Substitutions in a minibinder against gastrokine-1

Target, camelid gastrokine-1: MKFTIVFAGLLGAFLTPAFADYNINVSDEDNSGGSGQQSVSVNNEHNVANVDNNNGWGSWNSLWDYETGFAVTRLFHKKVCIVHKMNKEVMPSLQALDALVKEKKGKGPGGPPPKGLMYSVSHNKVNDLDKFGKSIVTMCKGVPTYMAEEIQGESLILYSEKCFITNILWILNISFCGETVEY

Starting binder, 63 residues: MKLTDIEKAGNGYYIYDFIQDNGGKALLNVKSLDSPYLKKFKSKHPEYFEKYDKYLKKLLASQ

Backbone model:
Amino acid sequence: MKFTIVFAGLLGAFLTPAFADYNINVSDEDNSGGSGQQSVSVNNEHNVANVDNNNGWGSWNSLWDYETGFAVTRLFHKKVCIVHKMNKEVMPSLQALDALVKEKKGKGPGGPPPKGLMYSVSHNKVNDLDKFGKSIVTMCKGVPTYMAEEIQGESLILYSEKCFITNILWILNISFCGETVEY
Amino acid sequence: MKLTDIEKAGNGYYIYDFIQDNGGKALLNVKSLDSPYLKKFKSKHPEYFEKYDKYLKKLLASQ
Repeated sequence: MKFTIVFAGLLGAFLTPAFADYNINVSDEDNSGGSGQQSVSVNNEHNVANVDNNNGWGSWNSLWDYETGFAVTRLFHKKVCIVHKMNKEVMPSLQALDALVKEKKGKGPGGPPPKGLMYSVSHNKVNDLDKFGKSIVTMCKGVPTYMAEEIQGESLILYSEKCFITNILWILNISFCGETVEY
Repeated sequence: MKLTDIEKAGNGYYIYDFIQDNGGKALLNVKSLDSPYLKKFKSKHPEYFEKYDKYLKKLLASQ
């Protein structure tokens, strides 16, 4: 590992079947001044993956809860959480994610282009986080949380700024965009 | 609104990027370059597609 692992309880004792913590230096595609650090934690006992992306103003943290089938992304600068259903046809399984993290740690950004998912974020706050599972509740308690729906068909999307894009290990881009409109 | 780019997304869709008159952004997300959805949108708003050939050529050259 090139970078210090910051995850509690896993740094000095690796339980090979249950936990894996990885730190990967992730640059923006432009590389020009971006030095993001991405940390990935895979918890096979609780079926949860966590991705921390430390990139100054653009920092975010995502948690994928394979038990409930929900994922959440916390945008640190905007101080919001965005919750959505996982697309398990596109998002890797927890086991596949572990293998992909190991591959990317050794090789960097090479390989096929990332798969893309796009979500339309509702402007209405979610009042009850309990249905999303304990992990998501813990992460987003006290934080304004919004539900997002996958854009699966052809659509027009209006927004005042670009979508917020989370790049995960150069294998997946998840974009959070404004609300769709009919035309 | 004016077309500013055409991209191919990682999920295989094409994204037509627009800038709105107020400076905001818009995306038209379509399955193919000959999509009926795209054709309908272009017929309703031909004025949005100035310089379409420029951006289409850019896309095709990048593939």

The site centres on a target strand, S155 to L158, and its flanking loops, which carry G153, E154 and Y159. The binder's third strand pairs with this stretch through backbone hydrogen bonds, while its first helix lies against target L156 and Y183. All structures and binding effects here are computed, not measured.

Each mutant is built on the best design so far, called the incumbent, and compared with it. Substituted residues belong to the binder, and the partners they touch belong to the target.

1. Problem: Binder G24, in the third strand, grazes Y159 and S160. Loop residue K31 packs against E154 and hydrogen-bonds to it through the backbone. How would G24E/K31S change engagement with the target? Solution: It is predicted to weaken engagement, and the starting design stays. No reliable pose emerges. Serine may be too short to cover E154, although the two substitutions cannot be separated.

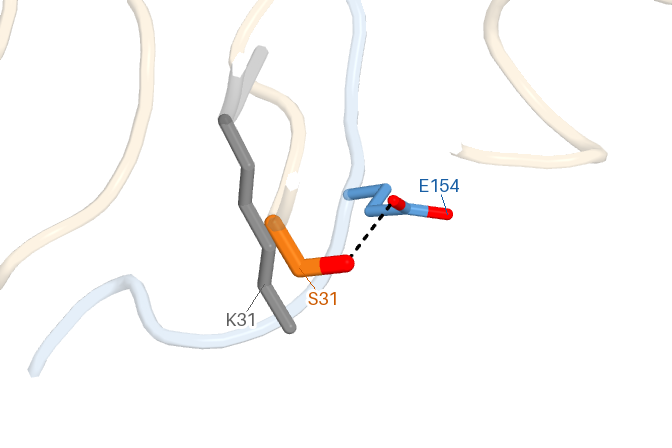
K31S beside target E154, with the old side chain gray, the new one orange and the target blue. The close-ups each come from a single predicted structure, whose polar contacts are dashed; the text follows the consensus of the predictions, so the two can differ.

2. Problem: E7, in the first strand, has no steady partner, while N29, in the third, pairs backbones with S155. Does E7Y/N29R retain less affinity than the incumbent? Solution: No, it is predicted to hold more, and becomes the incumbent. R29 keeps the pairing and adds hydrogen bonds to the backbone of I151 and G153, though binder K25 stops packing on E161. Y7 makes no steady contact. Arginine's reach and hydrogen-bond donors offer a likely explanation, but neither substitution is tested alone.

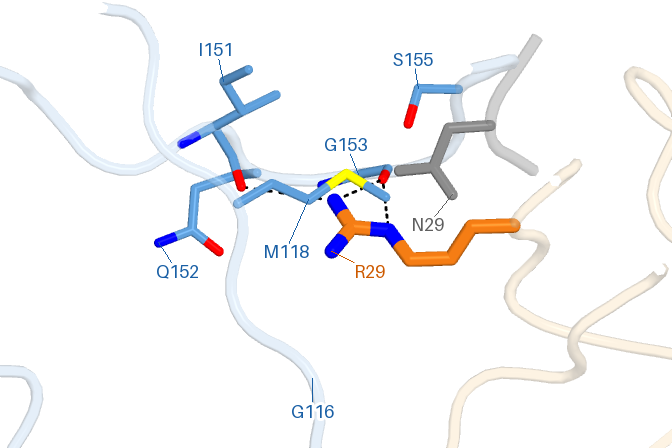
N29R near target I151, G153 and S155.

3. Problem: Y13, in the second strand, packs on G153 and bonds to its backbone. K25 pairs with and lies against Y159, and R29 bonds to I151, G153 and S155. Would Y13H/K25W/R29W lose grip on the target? Solution: Yes, its predicted grip loosens sharply, and its placement becomes uncertain. Tryptophan probably cannot reproduce arginine's several hydrogen bonds, though all three changes could contribute.

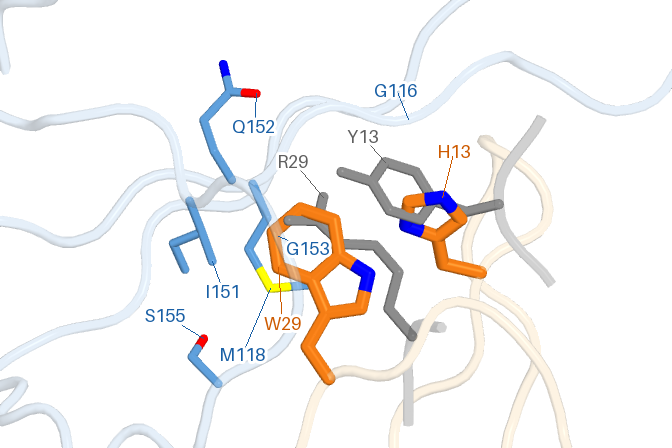
R29W and Y13H around target I151, G153 and S155.

4. Problem: Y13 and K31 contact the neighbouring loop residues G153 and E154. Should Y13T/K31S bind worse than the incumbent? Solution: Yes, far worse by prediction, with no dependable docking. Shortening both side chains may leave this loop poorly covered. K31S has now appeared in two weaker mutants, each time with another change.

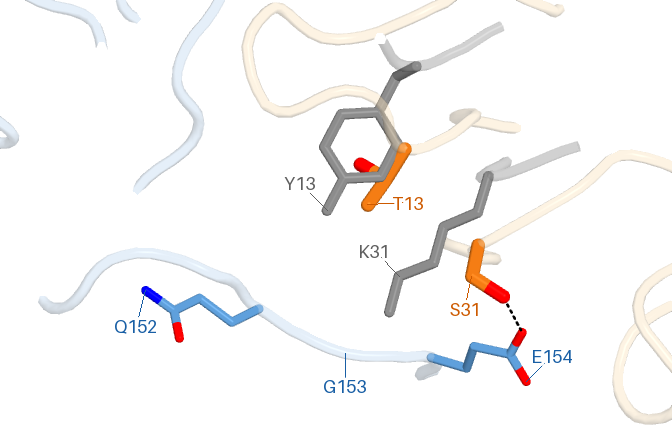
K31S and Y13T beside target Q152, G153 and E154.

5. Problem: Y7 has no lasting contact, and K31 rests on E154. Does Y7M/K31M give the target a stronger partner? Solution: No, a much weaker one is predicted, and the model cannot place it with confidence. Methionine roughly keeps lysine's length but loses its charge beside an acidic residue. Length alone may be insufficient there, or Y7 may matter indirectly.

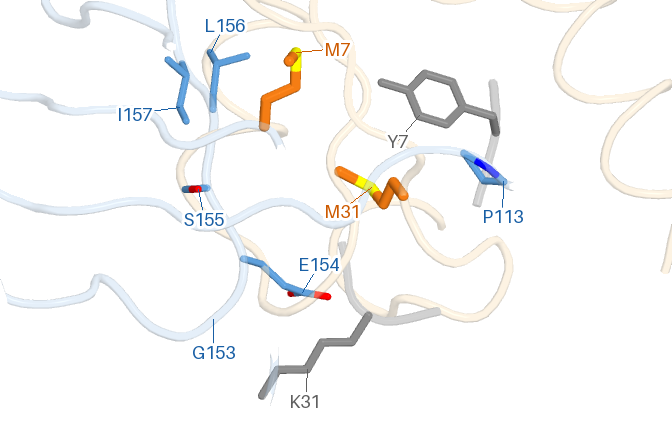
K31M and Y7M overlaid on the earlier design's pose, with target P113, G153 and E154.

6. Problem: Y7 stays clear of the target, second-strand Q20 brushes L158 and Y159, and K25 pairs with Y159. What would you expect from Y7I/Q20T/K25W? Solution: Expect weaker binding, probably. Neither I7 nor T20 finds a steady partner. W25 packs on S160 and C163 but gives up the backbone pairing with Y159, which suggests that the new packing does not repay a frayed strand end.

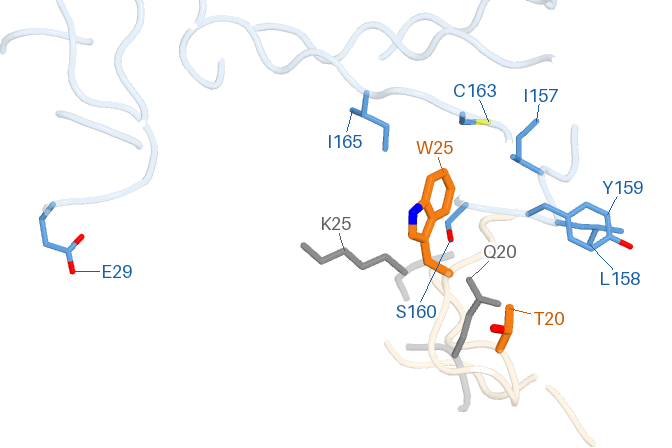
K25W and Q20T near target L158, Y159, S160 and C163.

7. Problem: Loop residue G10 makes a backbone hydrogen bond with P114, and F41, in the helix, packs on L156. How would G10A/F41I change engagement? Solution: Predicted engagement weakens greatly, leaving no trustworthy pose. Glycine permits backbone angles that other residues resist, and isoleucine has less reach than phenylalanine, so either contact could suffer.

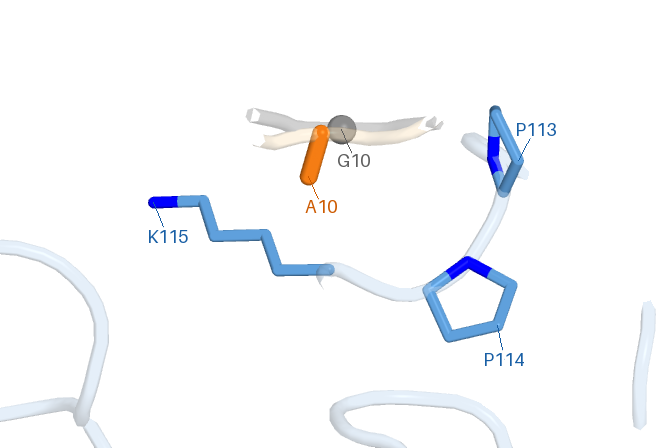
G10A superimposed on the earlier design's pose, beside target P113, P114 and K115.

8. Problem: R29 bonds to I151, G153 and S155, and its strand neighbour V30 packs on E154. Does R29E/V30I retain less affinity? Solution: Yes, far less is predicted, and the binding position is unresolved. Glutamate cannot donate hydrogen bonds to backbone carbonyls, and it brings negative charge near E154. That is a plausible cause, although isoleucine's extra bulk may also count.

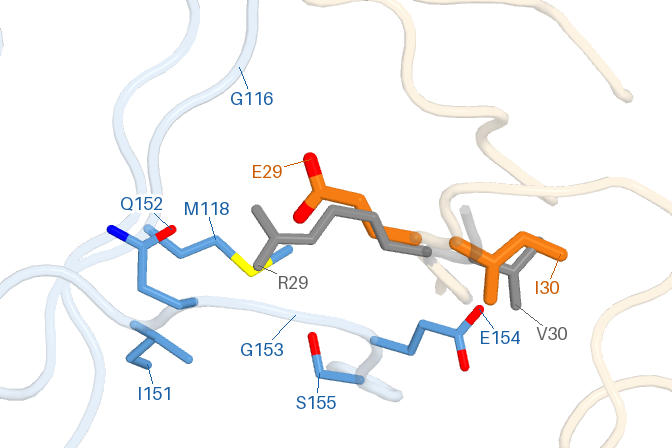
R29E and V30I laid over the earlier design's pose, near target I151, G153, E154 and S155.

9. Problem: R29 reaches the backbone of I151 and G153. Helix residue Y37 packs on E154 and S155 and bonds to the backbone of L156. Would R29N/Y37N lose grip? Solution: Yes, its modelled grip loosens greatly, with no convincing pose. The starting design docks with N29, so simply undoing the arginine seems an incomplete explanation. Losing the tyrosine's ring and hydroxyl probably adds to the damage.

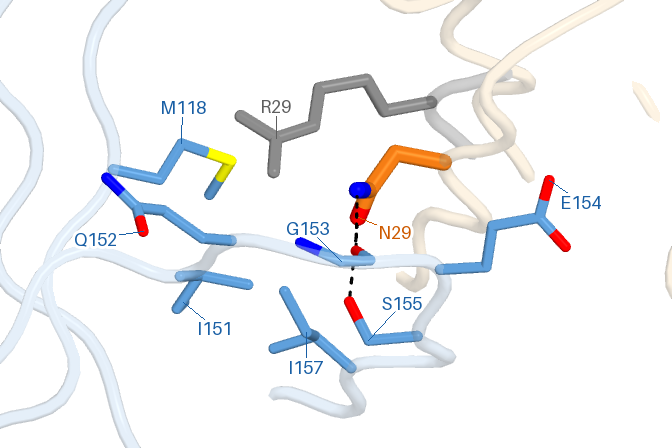
R29N near target I151, G153, E154 and S155.

10. Problem: V30 packs against E154, and loop residue S35 hydrogen-bonds to it. Should V30I/S35G bind worse than the incumbent? Solution: Yes, it is predicted to bind much worse, and cannot be placed reliably. Glycine removes the serine hydroxyl and isoleucine adds a carbon, so the fit around E154 may be disturbed from two directions.

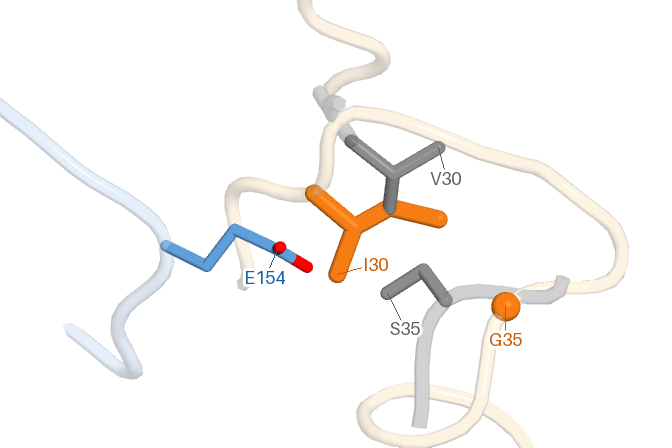
V30I and S35G around target E154.

11. Problem: First-strand A9 lightly touches P113 and P114, G10 bonds to P114, and R29 pairs with S155 while reaching I151 and G153. Does A9V/G10Q/R29P give the target a stronger partner? Solution: No, the prediction is a far weaker one, without a settled pose. Proline lacks the amide hydrogen used in strand pairing, and glutamine may strain the glycine loop. Their shares are unknown.

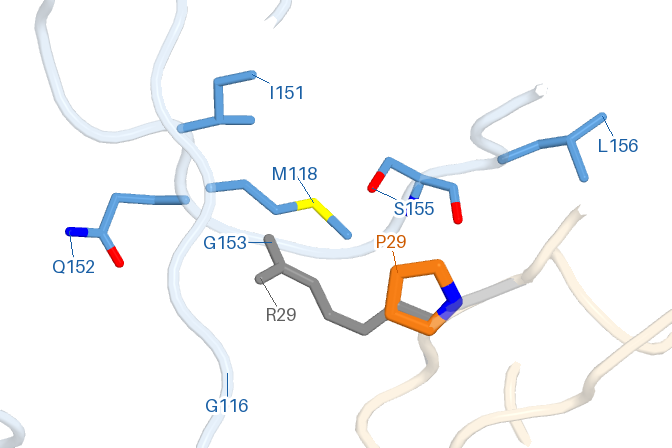
R29P overlaid on the earlier design's pose, with target I151, G153 and S155.

12. Problem: A9 skims P113 and P114, G24 has no steady partner, and K31 lies against E154 with a backbone hydrogen bond. What would you expect from A9L/G24E/K31Y? Solution: Expect much stronger binding, by prediction, and this mutant becomes the incumbent. Y31 keeps the bond and covers both G153 and E154, while binder Y13 loses its bond and packing at G153. E24 packs on S160, L9 remains peripheral, and binder L27 gains packing on I157. A flat ring plausibly suits the backbone exposed at a glycine, but credit belongs to the set. G24E, also present in mutant 1, is evidently tolerable in this company.

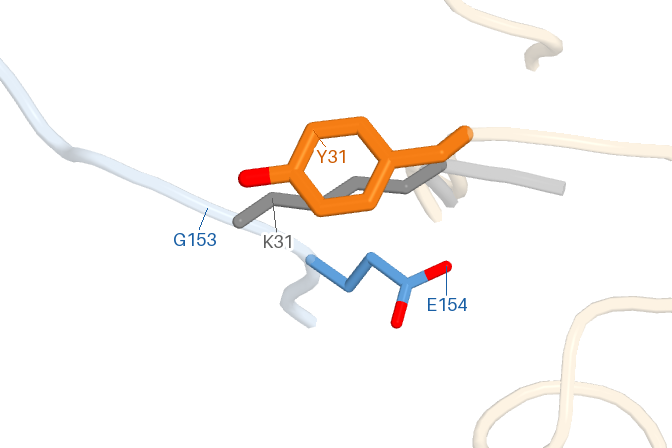
K31Y beside target G153 and E154.

13. Problem: In this incumbent, Q20 hydrogen-bonds to the backbone of Y159, and third-strand A26 packs on L158. How would Q20L/A26E change engagement? Solution: It is predicted to weaken engagement severely. The binder shifts, L20 has no steady contact, and E26 lies against L156 and L158. Leucine's side chain cannot make glutamine's bond, and a charge between two leucines is probably costly.

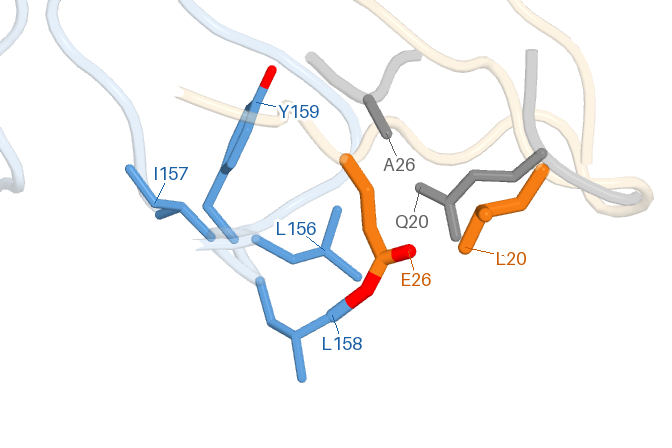
A26E and Q20L near target L156, L158 and Y159.

14. Problem: The terminal M1 grazes L156 and L158, Y13 just reaches G153, and Y31 covers G153 and E154. Does M1T/Y13F/Y31W retain less affinity? Solution: Yes, much less, according to the prediction. T1 loses touch, F13 packs on G153, and W31 keeps the tyrosine's contacts. Elsewhere, binder Q20 loses its bond to Y159. These modest changes do not clearly explain so large a drop.

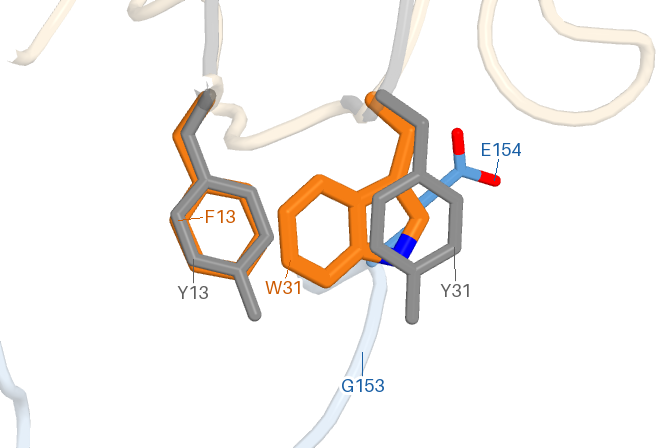
Y31W and Y13F beside target G153 and E154.

15. Problem: L9 brushes P113, P114 and G116, and third-strand L28 packs on L156. Y37 bonds to the backbone of L156 and packs on E154, S155 and Y183. Would L9V/L28H/Y37I lose grip? Solution: Yes, a far looser grip is predicted, with no credible placement. Histidine brings polarity against a leucine, and isoleucine lacks tyrosine's hydroxyl, so the hold around L156 probably suffers twice.

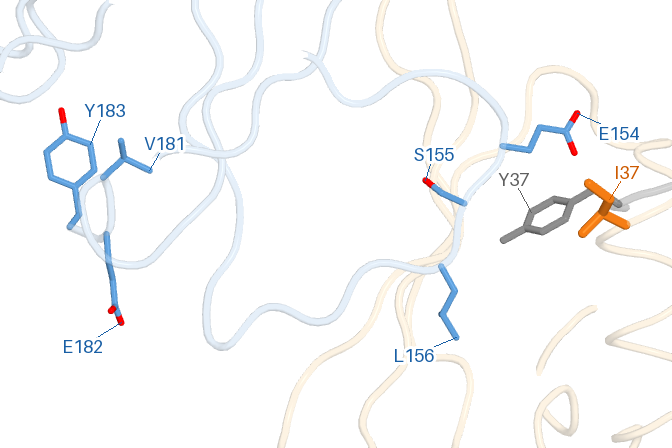
Y37I near target E154, S155, L156 and Y183.

16. Problem: G10 bonds to P114, K25 pairs with Y159, and Y37 spans E154 to L156 and Y183. Should G10F/K25Q/Y37R bind worse than the incumbent? Solution: Yes, far worse in the model. F10 packs on P114, K115, G116 and N173 but loses the backbone bond. Q25 keeps its pairing and also touches K162. R37 contacts E154 and bonds to Y183, but leaves S155 and L156. The added contacts apparently cannot replace the two lost bonds to the target backbone.

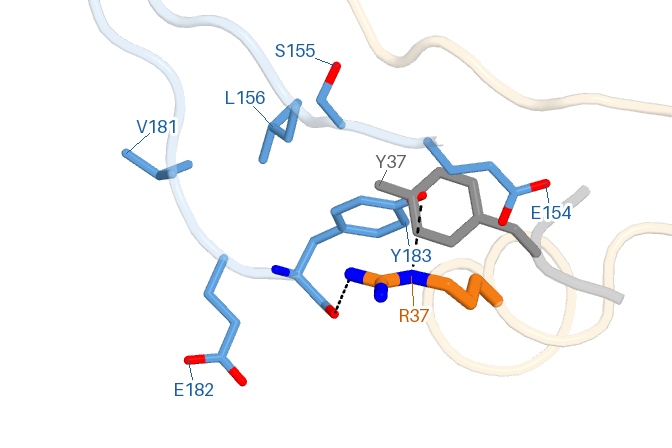
Y37R near target E154, L156 and Y183.

17. Problem: Along the third strand, K25 pairs with Y159, A26 packs on L158, and L27 pairs with I157 while packing on M118, I157 and Y159. Does K25T/A26T/L27I give the target a stronger partner? Solution: No, a much weaker one is expected. T25 loses the pairing and only skims E161. I27 keeps its backbone bond but packs only on M118. T26 gains a bond to Y159 and binder E24 a salt bridge with K162, seemingly too little compensation. Three consecutive beta-branched residues may fit this surface poorly, despite generally favouring strands.

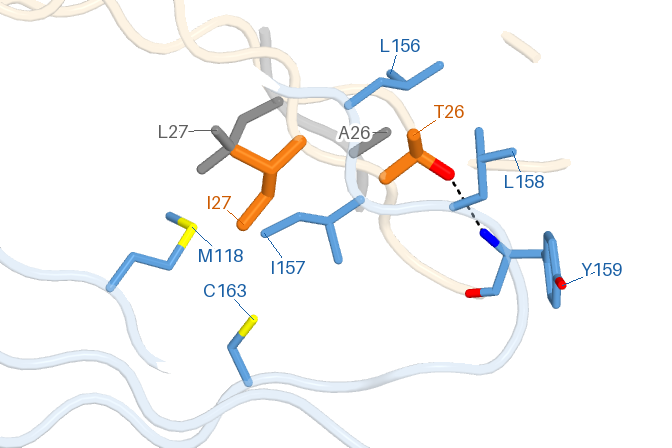
L27I and A26T along target M118, I157, L158 and Y159.

The best design overall is mutant 12, which carries E7Y/A9L/G24E/N29R/K31Y. It has a confidently modelled interface and is predicted to bind far better than the starting design.

Its sequence: MKLTDIYKLGNGYYIYDFIQDNGEKALLRVYSLDSPYLKKFKSKHPEYFEKYDKYLKKLLASQ

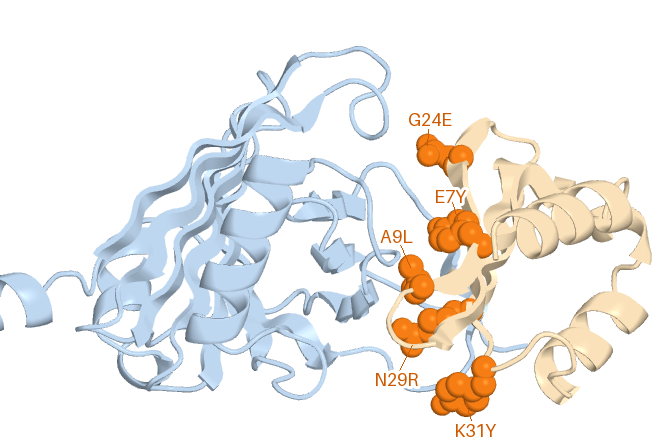
The final complex, with the target pale blue, the binder pale orange and side chains that differ from the start as orange spheres.

The predictions favor a binder that keeps its strand paired with the target, with binder positions 25, 27 and 29 bonded to Y159, I157 and S155. Around that spine, they favor small A26 against target L158, leucine at 27 against M118, I157 and Y159, and hydrophobic L28 and F41 against L156.

At the target's I151 to E154 loop, the preferred binder offers a long hydrogen-bond donor, R29, and a tyrosine at 31, with V30 and S35 holding E154. Binder Y37 supplies both ring packing and a bond to the backbone of L156. At the edges, G10 bonds to target P114, Q20 bonds to Y159, and E24 rests on S160.

The predictions argue against trading backbone hydrogen bonds for bulk, placing charged or polar groups against the target's leucines, putting glutamate or proline at binder position 29, shortening 31 to serine, and replacing G10 or Y37. Every mutant combines substitutions, so these preferences at single positions remain inferences.